Researcher: The target is UPF0102 protein DCM28_00135 from Phycisphaerales: MIRKLWHRLFGNRKAPPGQRGEKIAADFLKAQGYRILERNLKTPQGELDIVALTADQKTVVFVEVKTSVEIHHYHLPEFRVDHRKQRQIVNLAAHWCRRAKLDDLTIRFDVIGVNLPPEIEPIVRHIPGAFDSHV
The starting minibinder is: DFERIIREVRRMPPRDRRKLRRLVRIFRKAHRLLREARTPGDRAYGRQAYDIARRALLRAIRRLR

In silico complex, binder last:
Amino acid sequence: MIRKLWHRLFGNRKAPPGQRGEKIAADFLKAQGYRILERNLKTPQGELDIVALTADQKTVVFVEVKTSVEIHHYHLPEFRVDHRKQRQIVNLAAHWCRRAKLDDLTIRFDVIGVNLPPEIEPIVRHIPGAFDSHV
Amino acid sequence: DFERIIREVRRMPPRDRRKLRRLVRIFRKAHRLLREARTPGDRAYGRQAYDIARRALLRAIRRLR
């Protein structure tokens, strides 16, 4: 799975590293059965990297994507979403769900870390429930 | 396994070792991440990183032999 994804992304080497990381994260989620609802959503109140629906369709997941080209920067503290960013994402998520008529569903906030070392396959770390709405 | 692979690289000619330098560095870092993992999530990440780096390094070694 990840190896196939890597080959596809090599064809898009001109894409910025952050854009490549988001694509890899989205494809990773699709391979796990998630349905992608939004990518790179920009609003006056902030940005949402990925909005996805779980395979059972009971949970809307808001995913923050962290991309790095070097593995030594891929430390757990470096994947933390700071408290201000967490509040921004939580507020955007509530707004998005109301507009999409999905405010009855459970909400979850995830982080996906993507390393893009030039000589090996991408390394993907998915952290389900990295923070909650009560932070 | 980590020590065995590193020893194998050290016995290769200097020009081959130079070609492997980045992969060895990545492999060492992945090993450290796995060793230092404190949570099941960190262990899974470290395992993935180690396996990927290990495969890449072993493939490169085979090409040079």

Modeller: All structures and binding effects here are predictions, not measurements, and may be mistaken.

Researcher: The first step is L to I at position 33, in the binder's second helix. What happens?

Modeller: Predicted affinity is higher. Leucine rests against the target's I71, while isoleucine touches both I71 and H72, although the binder's A49 loses contact with target I123. The differently branched side chain may fit this loop better. I33 enters the running best.

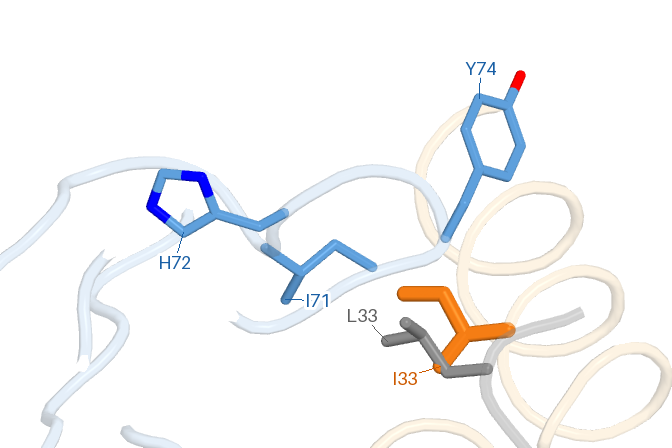
L to I at position 33, with the old side chain gray, the new one orange, and target I71, H72 and Y74 blue. Each close-up shows one of several predicted models, with close polar atoms joined by dashes; a bond that most other predictions lack is treated as absent in the text.

Researcher: What about R to G at position 11, in the first helix?

Modeller: Predicted affinity is about the same, so R11 stays. Neither residue has a steady target contact. Elsewhere, the binder's G41 backbone gains a hydrogen bond to target R125, and binder D42 meets target Y74, without evident benefit.

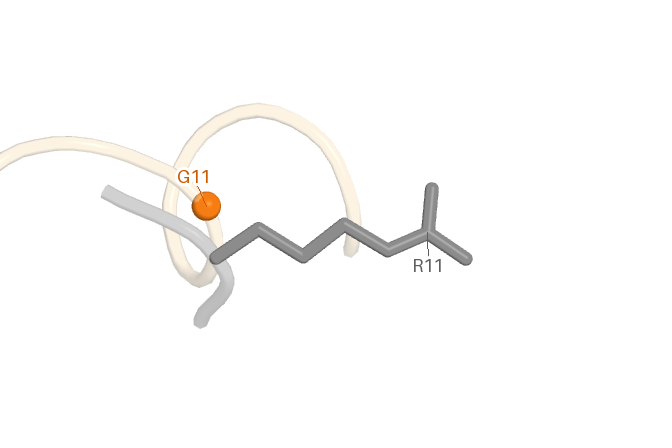
R to G at position 11, with no target residue near enough to draw.

Researcher: And P to A at position 14, I to H at position 26 and T to S at position 39, together?

Modeller: The modelled interface improves, and all three carry forward. In the second helix, I26 only grazes the target, whereas H26 packs against its I71, P117 and I120 and hydrogen-bonds to its P118 backbone. Binder R22 also gains packing against target E119. Position 14 and loop position 39 have no steady contacts before or after, so histidine is a plausible cause, but this step does not isolate it.

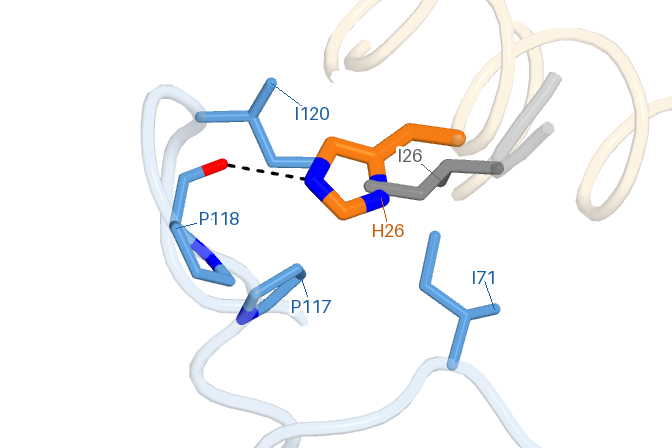
I to H at position 26, beside target I71, P117, P118 and I120.

Researcher: How does K to R at position 29, in the second helix, fare?

Modeller: Predicted affinity is lower, so K29 stays. Lysine forms a salt bridge with target E70, packs against target I71 and hydrogen-bonds to its backbone. Arginine keeps only the salt bridge, and binder R22 loses its packing against target E119. Positive charge alone seems insufficient here.

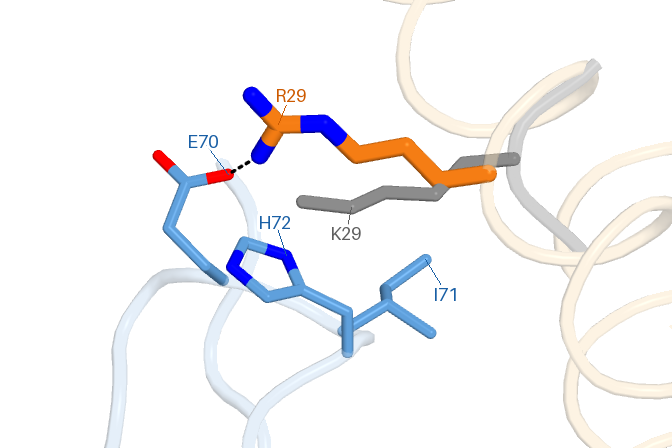
K to R at position 29, beside target E70, I71 and H72.

Researcher: What comes of Y to I at position 45, I to V at position 52 and R to A at position 55, all in the third helix?

Modeller: The modelled interface deteriorates sharply, and the binder has no reliable placement. In the running best, Y45 hydrogen-bonds to the target's N115 and H72 backbone and lies against its I123 and R125. Binder I52 touches target I120 and E121, and binder R55 pairs with E121's charge. Each substitution shortens a contacting side chain, so none can be singled out. None is kept.

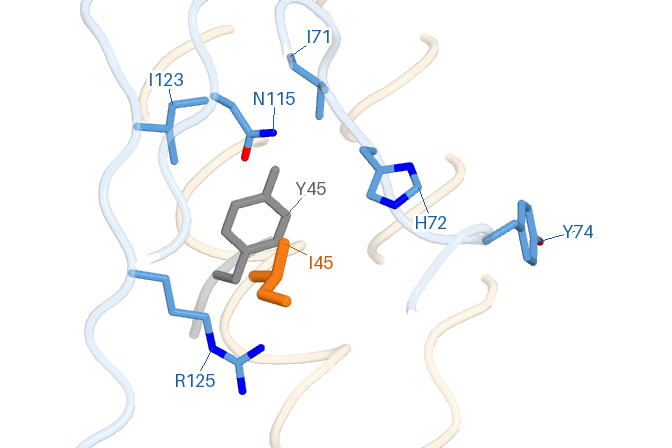
Y to I at position 45, among target I71, H72, Y74, N115, I123 and R125.

Researcher: What does K to V at position 29 do?

Modeller: Predicted affinity is far lower, with no dependable bound structure. Valine is short and uncharged, so it cannot supply lysine's salt bridge to target E70 or its hydrogen bond to the I71 backbone. Since arginine also falls short, this site probably suits lysine's shape as well as its charge. K29 remains.

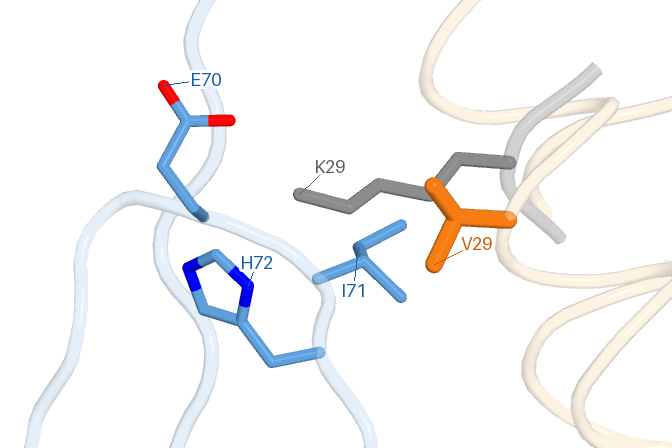
K to V at position 29, beside target E70, I71 and H72.

Researcher: How about R to K at position 22, H to F at position 26 and Y to I at position 45?

Modeller: The modelled interface deteriorates greatly, and the set is dropped. The binder's placement is too uncertain to assign new contacts. Lysine retains the charge that R22 pairs with target E119, but phenylalanine cannot make histidine's hydrogen bond to target P118, and isoleucine lacks tyrosine's ring and hydroxyl. I45 appears in both discarded combinations, which makes it suspect without proving it responsible.

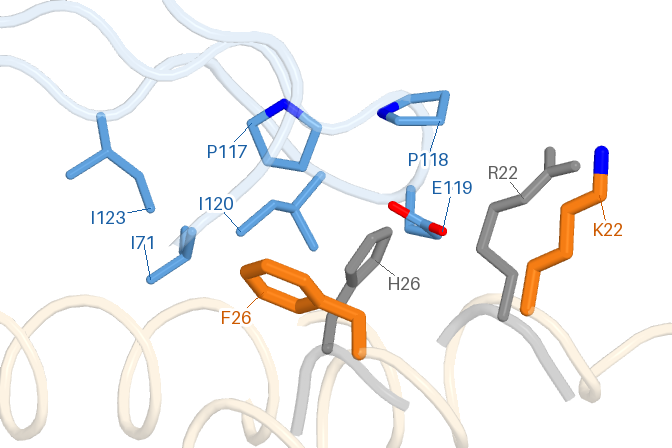
H to F at position 26 and R to K at position 22, with target I71, P117, P118, E119, I120 and I123.

Researcher: What does I to K at position 52 do?

Modeller: Predicted affinity is much higher, and K52 joins the running best. Isoleucine packs against target I120 and E121. Lysine gives up I120, keeps E121 and hydrogen-bonds to the target's P122 backbone, so its long, amine-tipped chain may explain the gain. Elsewhere, binder L23 meets target I120, and binder Q48 hydrogen-bonds to the target's V124 backbone. The gain comes despite binder R22 losing its hold on target E119, and binder H26 its hydrogen bond to target P118.

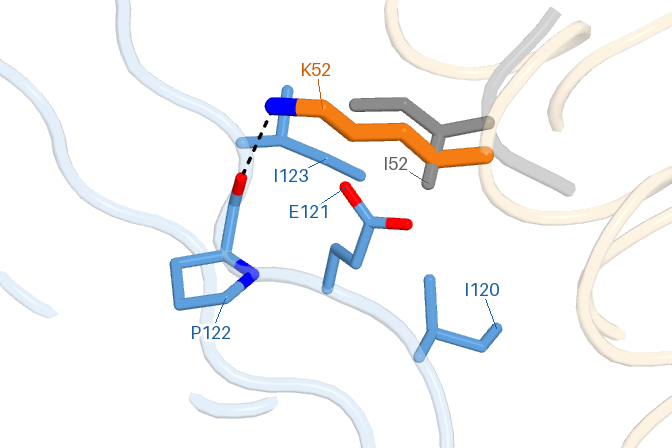
I to K at position 52, beside target I120, E121, P122 and I123.

Researcher: And next door, A to V at position 53?

Modeller: The modelled interface holds roughly level, so A53 stays. Valine turns a glancing contact with target I120 into packing, and binder E36 gains a hydrogen bond to target H73. However, binder L23 and Y45 lose packing against target E119 and H72, respectively, perhaps cancelling the gains.

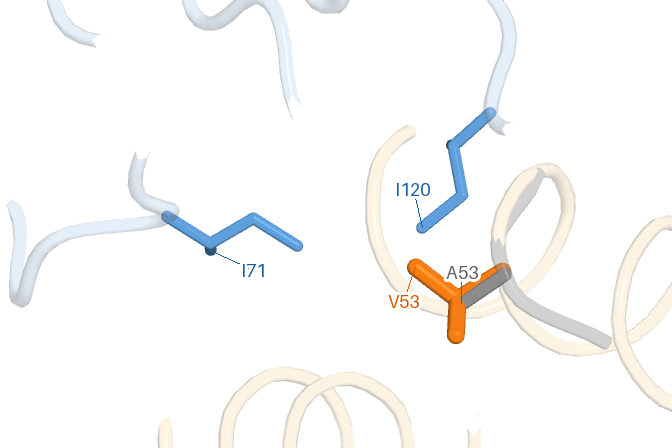
A to V at position 53, beside target I71 and I120.

Researcher: What about D to S at position 16, early in the second helix?

Modeller: Predicted affinity hardly changes, and D16 is retained. Neither side chain steadily engages the target. Binder Y45 loses packing against target H72 and Y74, at no apparent cost.

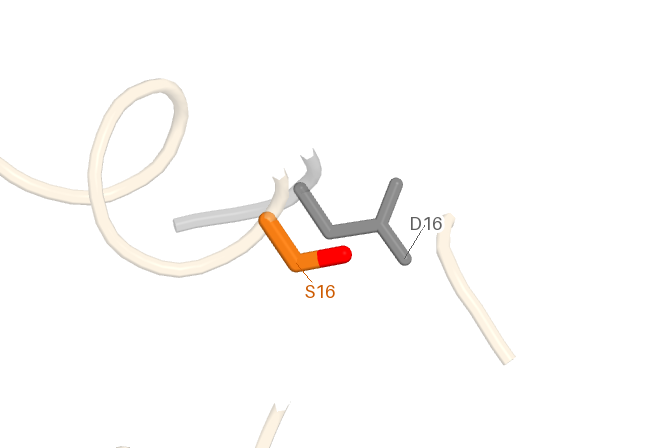
D to S at position 16, with no target residue near enough to draw.

Researcher: How does K to T at position 52 compare?

Modeller: The modelled interface deteriorates markedly, so K52 stays. Threonine sits against target I120, E121 and I123 but lacks the hydrogen bond to P122, probably because it is too short. Binder R25 also loses its salt bridge with target E70, and binder Y45 its packing and hydrogen bond with target H72.

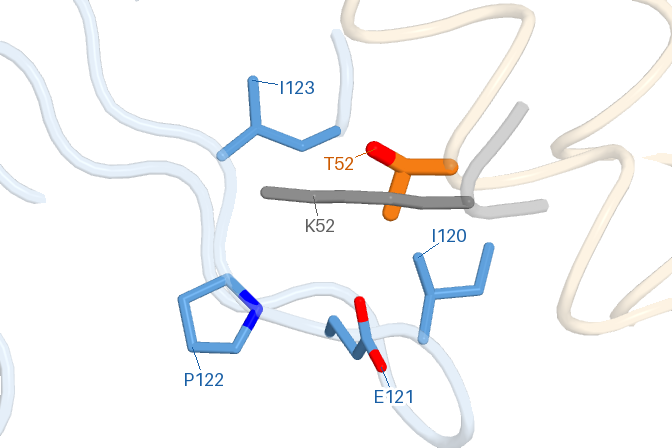
K to T at position 52, beside target I120, E121, P122 and I123.

Researcher: What follows from R to E at position 15, H to T at position 26 and K to S at position 52?

Modeller: Predicted affinity is far lower, and none carries forward. Position 15 has no steady contact either way. T26 keeps target I71 and I120 but loses P117, while S52 merely brushes the target and misses its P122 backbone. Binder Y45 also stops packing against target H72. The smaller side chains at 26 and 52 may both contribute, but the substitutions cannot be separated.

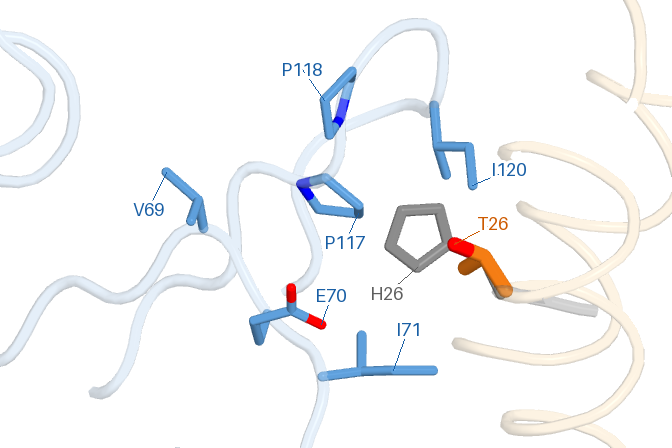
H to T at position 26, with target V69, E70, I71, P117, P118 and I120.

Researcher: And R to K at position 25, in the second helix?

Modeller: There is little change in predicted affinity, so R25 stays. Arginine forms a salt bridge with target E70, which lysine only skims. That bridge appears dispensable, perhaps because binder K29 also pairs with E70.

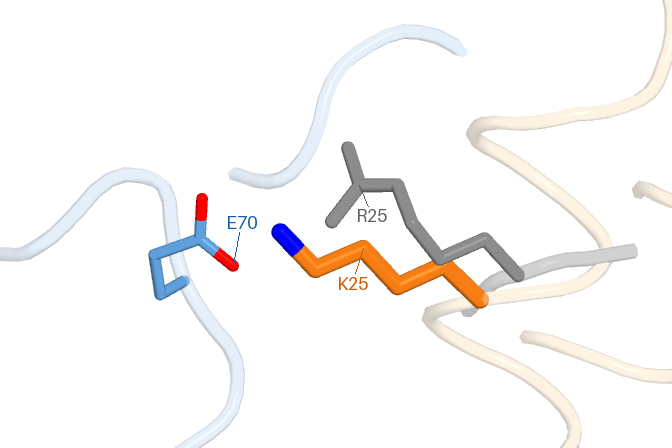
R to K at position 25, beside target E70.

Researcher: What happens with K to D at position 52?

Modeller: The modelled interface deteriorates severely, leaving no trustworthy bound arrangement. Aspartate cannot donate lysine's hydrogen bond to target P122, and its negative charge may repel target E121. The running best is unchanged.

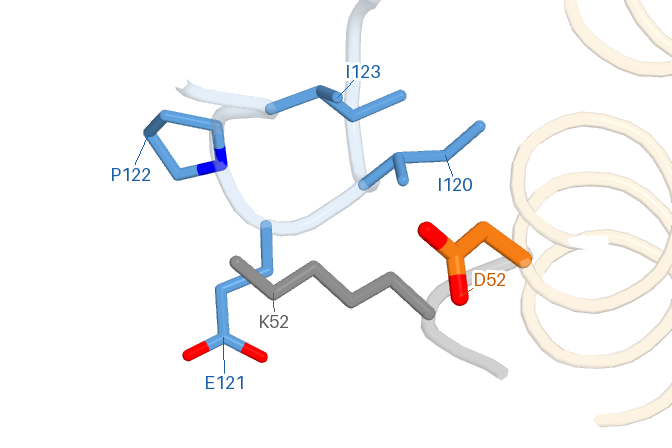
K to D at position 52, beside target I120, E121, P122 and I123.

Researcher: What about Y to R at position 45?

Modeller: Predicted affinity is much lower, and the binder cannot be placed with confidence. Tyrosine nestles against target I71, H72, Y74, I123 and R125 while hydrogen-bonding to N115 and the H72 backbone. Flexible arginine probably cannot fill that space as the ring does, and it would bring positive charge near target R125. Y45 stays.

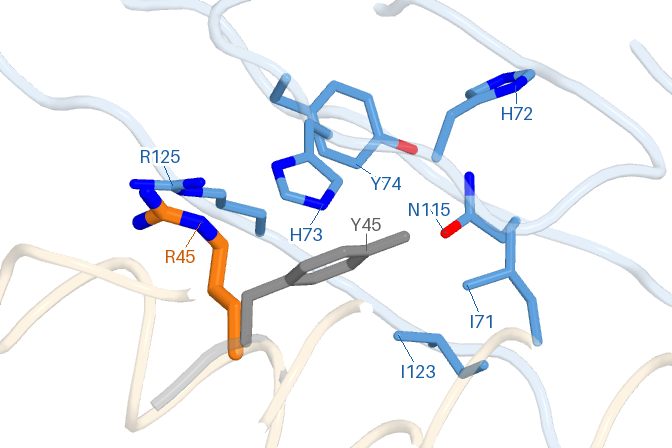
Y to R at position 45, overlaid on the earlier design's pose, with target I71, H72, H73, Y74, N115, I123 and R125.

Researcher: And A to L at position 49, a turn along the third helix?

Modeller: The modelled interface deteriorates greatly, so A49 stays. Alanine touches target I123. Leucine reaches target I71 too, but binder Y45 loses its packing against target H72. The extra bulk may crowd the tyrosine, though the contacts alone do not explain so large a drop.

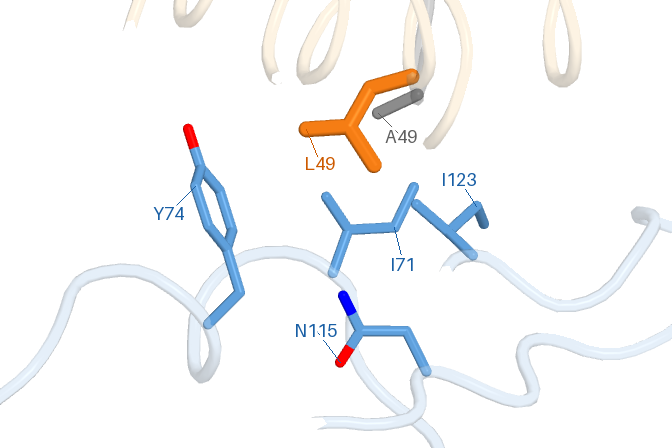
A to L at position 49, with target I71, Y74, N115 and I123.

Researcher: How does K to Y at position 52 fare?

Modeller: Predicted affinity is far lower, and no convincing complex emerges. A rigid, uncharged ring probably cannot follow lysine's path along target E121 to the P122 backbone. K52 is kept.

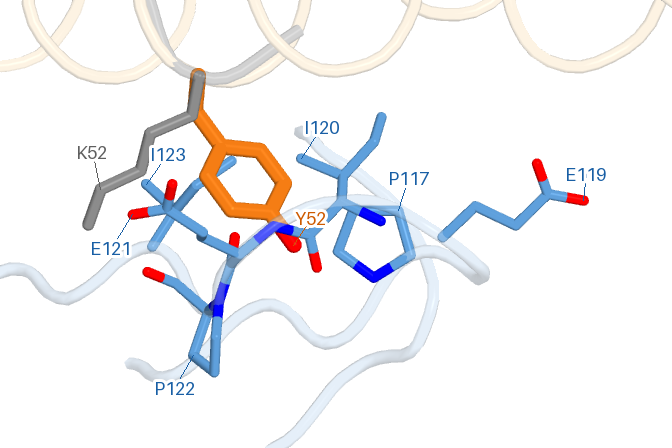
K to Y at position 52, overlaid on the earlier design's pose, with target P117, E119, I120, E121, P122 and I123.

Researcher: Which design is best overall?

Modeller: The one carrying A14, H26, I33, S39 and K52. Its interface is confidently modelled, and its predicted affinity is far higher than the starting design's. Its sequence is: DFERIIREVRRMPARDRRKLRRLVRHFRKAHRILREARSPGDRAYGRQAYDKARRALLRAIRRLR

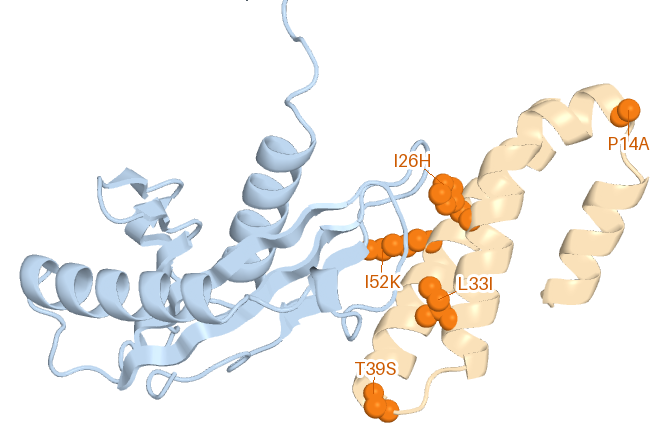
The final complex, with the target pale blue, the binder pale orange and side chains that differ from the start as orange spheres.

Researcher: What does this target want from a binder?

Modeller: The predictions favor two helices covering the target's E70 to Y74 loop and its N115 to R125 stretch, combining packing with hydrogen bonds to its backbone. The clearest preferences are lysine at binder position 52, reaching target P122; lysine at 29, engaging target E70 and I71; and tyrosine at 45, bridging both target segments. They also favor isoleucine over leucine at 33 and a small residue at 49. Histidine at 26 looks well suited, though its support comes only from combined substitutions.

The models argue against arginine or valine at 29, arginine at 45, bulk at 49, and short, acidic or aromatic side chains at 52. Extra packing alone does not reliably raise predicted affinity, especially when it disturbs the binder's Y45.